# Side-chain swaps in a minibinder for a Halogeometricum protein

The target was the halobacterial output domain-containing protein from Halogeometricum.

Target sequence: MINPHDDTPWREVGQHQFDTTDELDVTLTTTLRPDETSAPRLRGIDPEEAERLLRSAREAGVDLEVRFCVDGRPVKIDTKGVVSVKDDC

Starting binder: QVKKKKYIIIEIELPLGDGDDPFIIIIREASEEAFEKLVEALIKLILRIAEENGFSEEEIEEIIEQFMEQMAEEIKEAEQ

Here is the predicted structure of the unmutated complex.
């Protein structure tokens, strides 16, 4: 049976720019937790390594997205730099 | 001029301890050549996640083997 939360639409909340010096952890912090100055707690993911994967995919012409959880919310980022979340409920 | 763009869909789910917070990588479009360049980066990310979550070397090898098998199967189906 399909989980209804899997059908919840993704909400675009930010955009990471791969052609700048801004780091992905800064983009995630400002997009997901704007009232905090530290990087969000990403379960088991190193933002630097995720950015390297996304950059490698962009250079290779691969359409790729990475999905993970931040503070219990599903979050994704794709090779276009679009950051999306699903609302908690 | 020939474009050899294949759609490859690979979903990797890494259980990250208590709860239902998996890490998932979805690849939607890749040529075989582009995908081969990406494999090293994918393996490095998987290794980093496994190390941070205390996976044994045996668990890591199993995850990578399953990932490589899924990749090979998806590439094979895309060529059909």
């Amino acid at each position: 049976m399909i989980n209804p939360h899997d059908d919840t639409p993704w909400r675009e909340v930010g955009q990471h720019q791969f052609d700048t010096t801004d780091e992905l952890d800064v983009t995630l912090t400002t997009t997901l937790r704007p009232d905090e100055t530290s990087a969000p707690r990403l379960r088991g993911i190193d933002p630097e390594e995720a950015e390297r994967l996304l950059r490698s995919a962009r250079e290779a012409g691969v359409d790729l997205e990475v999905r993970f959880c931040v503070d219990g919310r599903p979050v994704k980022i794709d090779t276009k730099g679009v950051v999306s979340v699903k609302d908690d409920c | 001029q020939v474009k050899k763009k294949k759609y490859i869909i690979i979903e990797i789910e890494l259980p990250l301890g208590d709860g239902d917070d998996p890490f998932i990588i979805i690849i939607r479009e890749a040529s075989e050549e582009a995908f081969e360049k990406l494999v090293e980066a994918l393996i490095k990310l998987i290794l980093r996640i496994a190390e941070e979550n205390g996976f044994s070397e045996e668990e890591i090898e199993e995850i990578i083997e399953q990932f490589m098998e899924q990749m090979a199967e998806e590439i094979k189906e895309a060529e059909q």

Nothing here was measured: every structure and every effect on binding is a prediction.

## Trial 1: P22->I

P22->I changed a binder loop proline that only grazed the target's R67 and F68. The predicted effect on binding was neutral, so the starting design remained the current lead. Isoleucine also brushed the target's M1, I2 and C69, but such light contacts apparently added little.

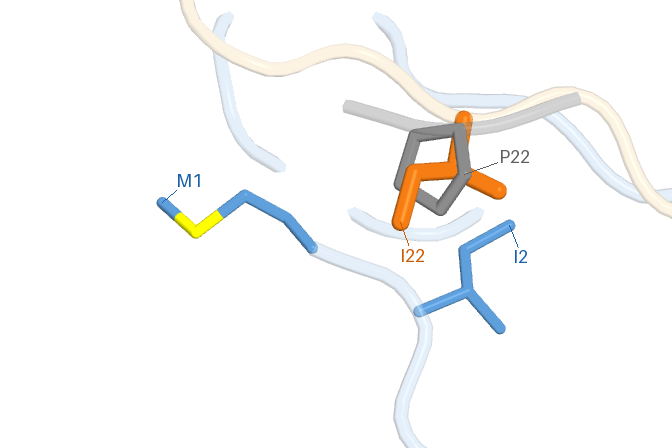
P22->I near the target's M1 and I2, with the old side chain gray, the new one orange and target residues blue. In every panel, a dashed line is a polar contact in that particular model; the description keeps to bonds found in a majority of the models.

## Trial 2: A34->L and L38->E

Both swaps fell in the binder's first helix, where A34 touched the target's A60 and L38 lay against its L53, S56, A57 and V62. The variant was predicted to be a far weaker binder and was dropped. It could not be placed reliably on the target. Burying a charge against a mostly nonpolar patch is a plausible cause, though the bulkier residue at 34 may have contributed.

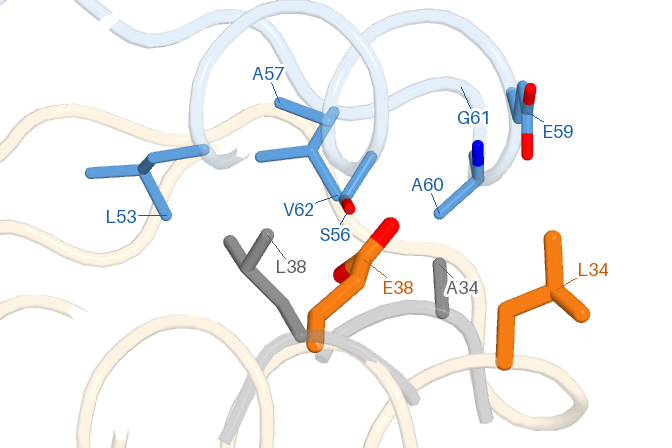
A34->L and L38->E laid onto the earlier design's pose, with target residues including L53, A57, A60 and V62.

## Trial 3: L45->F and E52->Y

Farther along that helix, the binder's L45 rested on the target's E49 and L53, and its E52 sat near the like-charged target residue D46. Predicted binding improved with L45->F and E52->Y, and this became the current lead.

F45 kept the leucine's partners and reached the target's A50, while Y52 settled against the target's G44 and D46. Broader ring contact and relief of charge repulsion could each have helped.

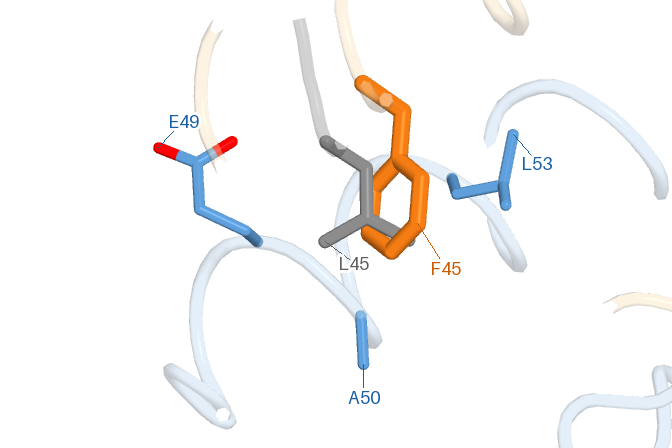
L45->F beside the target's E49, A50 and L53.

## Trial 4: I26->L and E29->Q

The binder's I26, in its second strand, hydrogen-bonded through its backbone to the target's E65 and touched E65 and R67. The binder's E29 lay near the target's acidic D63. Together, I26->L and E29->Q kept predicted affinity at baseline and were not adopted.

Leucine reproduced the isoleucine's contacts, and glutamine only skimmed the target's V62 and D63. The repulsion it removed was probably minor.

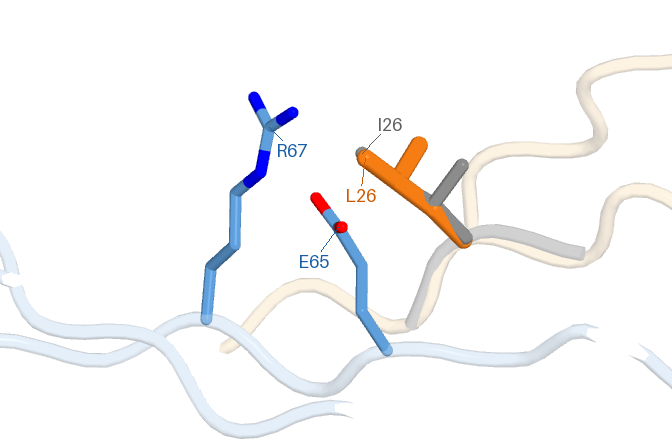
I26->L beside the target's E65 and R67.

## Trial 5: F23->I, I26->V and R48->K

The binder's F23 nestled against the target's I45, V66 and F68, and I26 against its E65 and R67. The binder's R48 touched the target's E49 but was also near its positive R52. In the prediction, the three swaps made the binder superior to the current lead, which it replaced.

I23 now lay on the target's G44 and I45, V26 kept its backbone bond to E65, and K48 touched E49 without the close approach to R52. The binder's F45 also reached the target's I45. A better fit around that loop may explain the gain, but no swap can claim it alone.

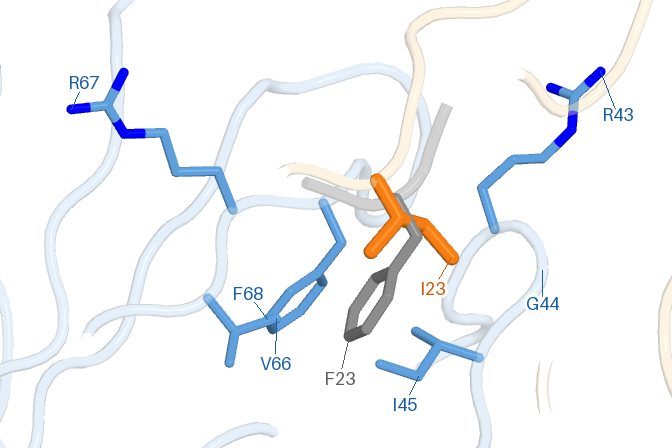
F23->I among target residues including G44, I45, V66 and F68.

## Trial 6: L42->Y

The binder's L42, in the first helix, leaned on the target's L53. The computed effect of L42->Y on binding was detrimental, and leucine stayed.

Tyrosine made only glancing contact with L53, and the binder's I25 lost its hold on the same residue. The large, polar-tipped ring probably fitted poorly into this cluster of aliphatic side chains.

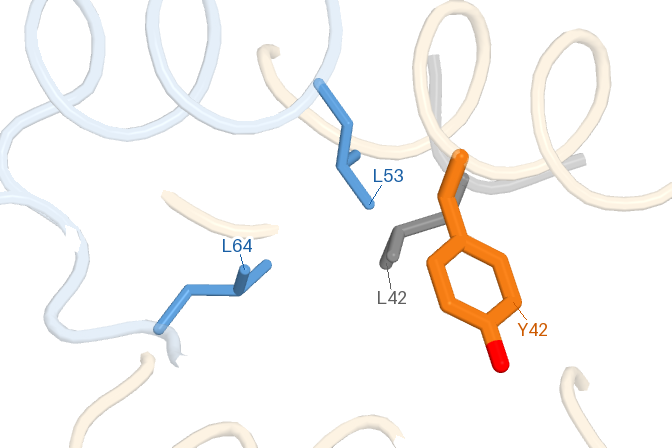
L42->Y near the target's L53 and L64.

## Trial 7: D21->A and L42->Q

The binder's loop residue D21 lightly touched the target's C69 and P74, while L42 met its L53. With D21->A and L42->Q, the variant was a weaker predicted binder than the current lead and was set aside.

A21 made no lasting contact, Q42 hardly reached L53, and the binder's I23 came away from the target's G44 and I45. Like tyrosine, glutamine seemed a poor substitute for leucine's nonpolar fit, although the loop swap may share the blame.

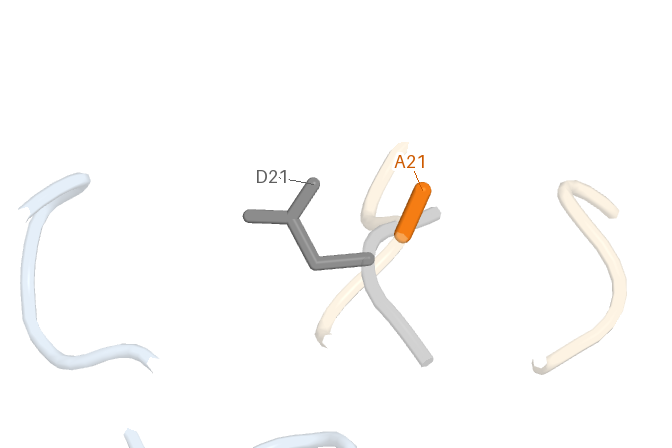
D21->A with the old binder laid onto the new pose and no target residue close enough to draw.

## Trial 8: R28->K

On the binder's strand, R28 made a backbone hydrogen bond to the target's D63 and a salt bridge to its E65, while lying near its positive R67 and K76. Modelled binding held with R28->K, and the current lead was unchanged.

Lysine preserved both the bond and the bridge and remained near K76, as might be expected of a conservative swap.

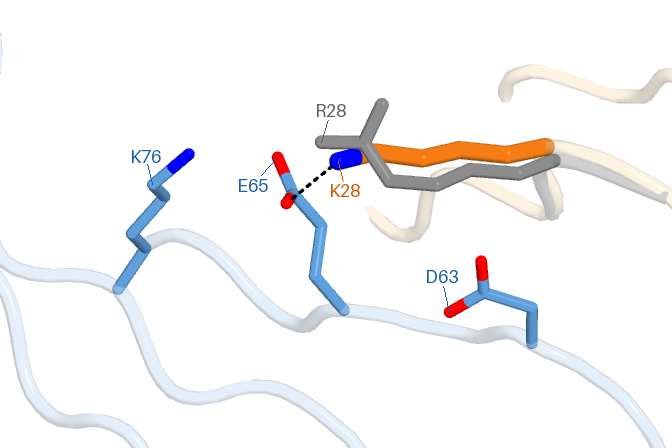
R28->K with the target's D63, E65 and K76.

## Trial 9: R28->F

R28->F put an uncharged ring in place of the same binder arginine, the partner of the target's D63 and E65. It left predicted affinity level with the current lead, so arginine stayed.

Phenylalanine gave up the salt bridge and backbone bond and rested on the target's V62 and L64. Either nonpolar contact made up the difference, or the bridge was worth little amid nearby positive charges.

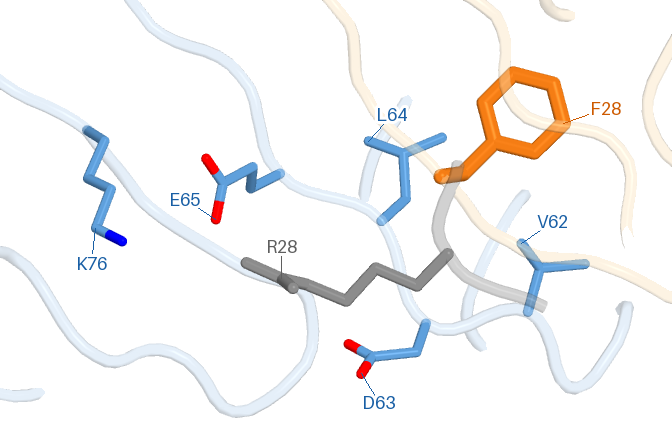
R28->F with the target's V62, D63, L64, E65 and K76.

## Trial 10: V26->D and R28->S

The binder's V26 and R28 both contacted the target's E65, and their backbones bonded to its E65 and D63, respectively. V26->D with R28->S presumably left binding on par with the current lead, and neither was kept.

Both backbone bonds survived. D26 formed a salt bridge with the target's R67 but sat near its acidic E65, and S28 lost the arginine's bridge. These positions appeared tolerant, perhaps because strand pairing relies on backbone atoms.

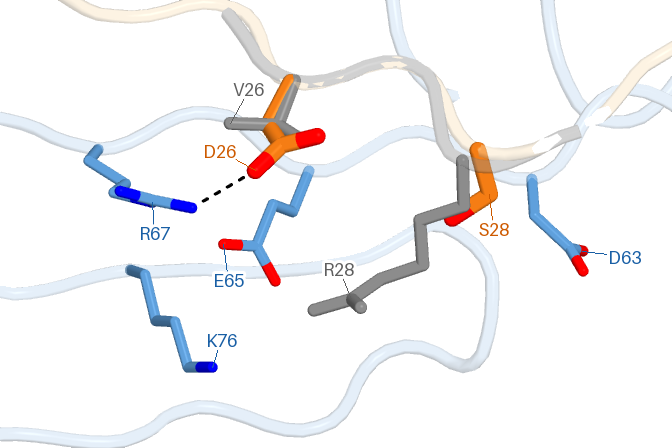
V26->D and R28->S opposite the target's D63, E65, R67 and K76.

## Trial 11: I23->S, I25->R and K48->R

On the strand's other face, the binder's I23 covered the target's G44 and I45, and I25 its L53 and L64. The binder's helical K48 touched the target's E49. The predicted effect of the three swaps was strongly detrimental, and they were discarded.

The binder moved on the target, and neither S23 nor R25 kept a stable contact. R48 formed salt bridges with the target's D46 and E49, but these apparently could not make up for losing the hydrophobic strand contacts.

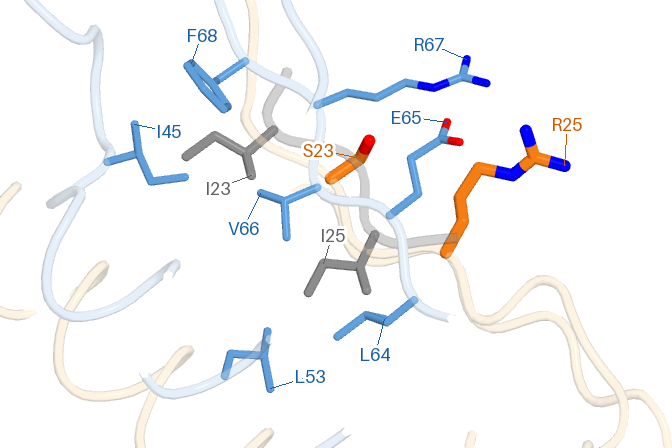
I23->S and I25->R with target residues including I45, L53, L64 and V66.

## Trial 12: D20->E, A34->K and F45->D

The binder's D20 formed a salt bridge with the target's R43, and A34 skimmed its A60 and V62. The binder's F45 spanned the target's I45, E49 and L53. The triple variant was computed to bind more weakly than the current lead and went no further.

E20 kept the bridge and K34 stayed peripheral, but of the ring's partners D45 retained only L53. That makes F45->D the likeliest culprit, since it put a small charged group on a largely greasy surface.

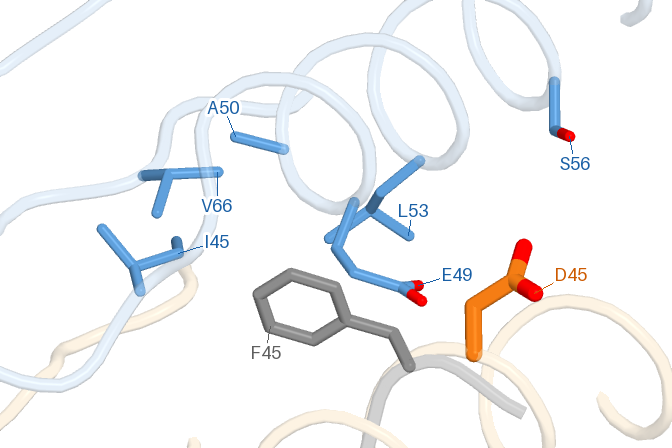
F45->D with target residues including I45, E49, A50 and L53.

## Trial 13: I23->Q

I23->Q altered only the binder isoleucine lying on the target's G44 and I45. Predicted binding worsened, and isoleucine was retained.

Glutamine still touched I45 and hydrogen-bonded to the backbone of G44, but the binder's N53 lost its own bond to that backbone, and its I25 left the target's L53. The polar side chain seems to have traded one hydrogen bond for another while loosening the nonpolar fit.

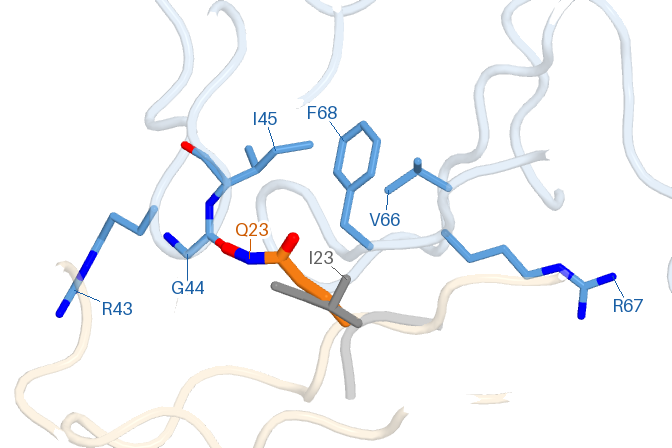
I23->Q among target residues including R43, G44 and I45.

## Trial 14: I23->K

I23->K placed a positive charge at the same binder position, over the target's G44 and I45. Relative to the current lead, it lowered predicted affinity and was rejected.

Lysine left both residues and merely brushed the target's R67. The binder shifted, breaking the backbone bond between its I24 and R67. Together with the serine and glutamine variants, this suggested that position 23 needs a hydrophobic side chain.

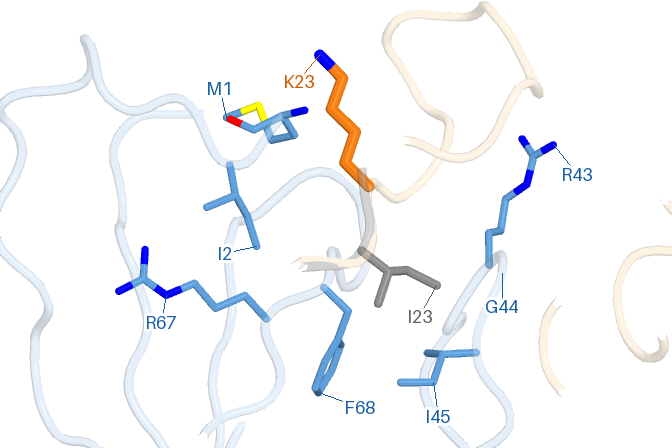
I23->K with target residues including G44, I45, R67 and F68.

## Trial 15: I24->T

The binder's I24 paired with the target's R67 through a backbone hydrogen bond and also lay against it. By prediction, I24->T made the binder superior to the current lead, and it was carried forward.

Threonine kept both interactions. Elsewhere, the binder's D21 and I27 gained contact with the target's C69 and V62, respectively, while its R28 lost the backbone bond to D63. Threonine favors strands and may suit a charged neighbor better, but the contacts offered no clear explanation.

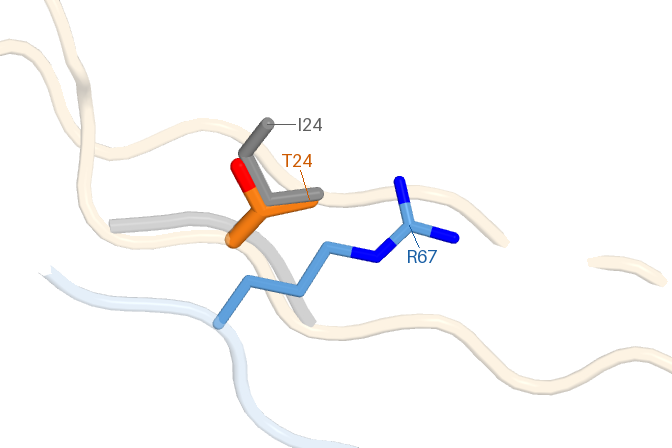
I24->T beside the target's R67.

## Trial 16: G19->D and K48->R

The binder's loop residue G19 grazed the target's R43, and its K48 touched the target's E49. The modelled effect of G19->D with K48->R was neutral, leaving the current lead in place.

D19 found no regular partner. R48 made a salt bridge with E49 but also approached the target's R52, so attraction and repulsion may have cancelled.

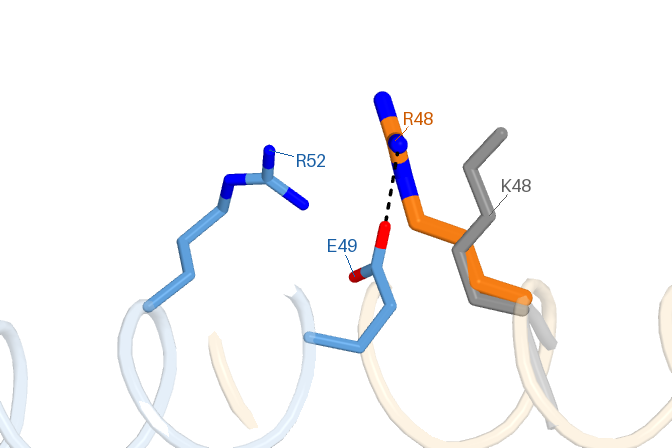
K48->R with the target's E49 and R52.

## Trial 17: I27->V and L38->A

The binder's I27 sat against the target's V62 and L64, and its L38 against the target's S56, A57 and V62. The variant with I27->V and L38->A was predicted to be a stronger binder and became the current lead.

V27 kept only L64 and A38 only V62, yet the binder's R28 regained its backbone bond to the target's D63 and added a salt bridge there. Smaller nonpolar side chains may have let this end of the strand settle closer, though the two swaps were not tested separately.

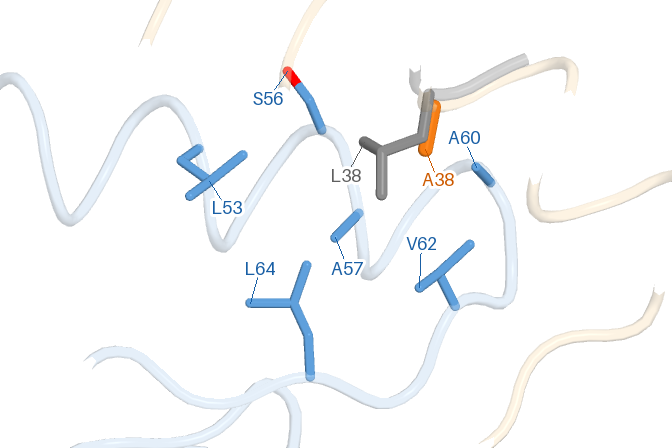
L38->A with target residues including S56, A57 and V62.

## The final design

The design from trial 17 was the best overall, with a confidently modelled interface and far better predicted binding than the start. It carried F23->I, I24->T, I26->V, I27->V, L38->A, L45->F, R48->K and E52->Y.

Final binder: QVKKKKYIIIEIELPLGDGDDPITIVVREASEEAFEKAVEALIKFILKIAEYNGFSEEEIEEIIEQFMEQMAEEIKEAEQ

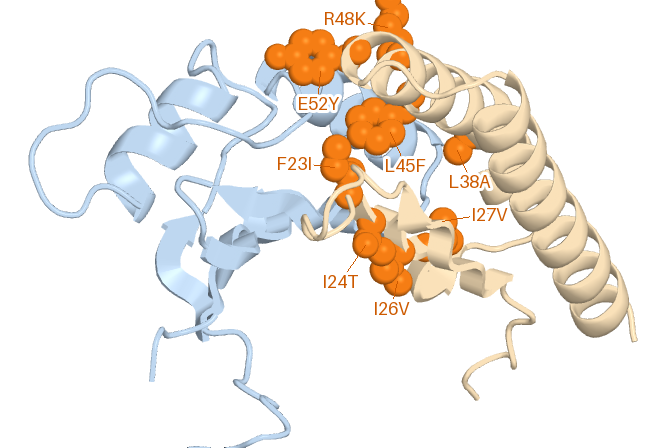
The final complex, with the target pale blue, the binder pale orange and side chains that differ from the start as orange spheres.

## What this target wants

The predictions favored a binder strand that pairs, backbone to backbone, with the target's D63, E65 and R67, plus a helix that helps cover the nonpolar surface around the target's I45, L53, V62 and L64.

On the strand, they favored isoleucine at binder positions 23 and 25 and threonine at 24. On the helix, they favored leucine at 42 and the pair of phenylalanine at 45 and tyrosine at 52. Small nonpolar residues at 27 and 38 did well together. Binder positions 22, 26, 28 and 48 were more forgiving, and extra salt bridges did not reliably improve predicted binding.

The main thing to avoid was polarity on the binder's hydrophobic face. Every variant with a polar or charged residue at 23, 25, 38, 42 or 45 was predicted to bind worse, although only at 23 and 42 was such a swap tested alone.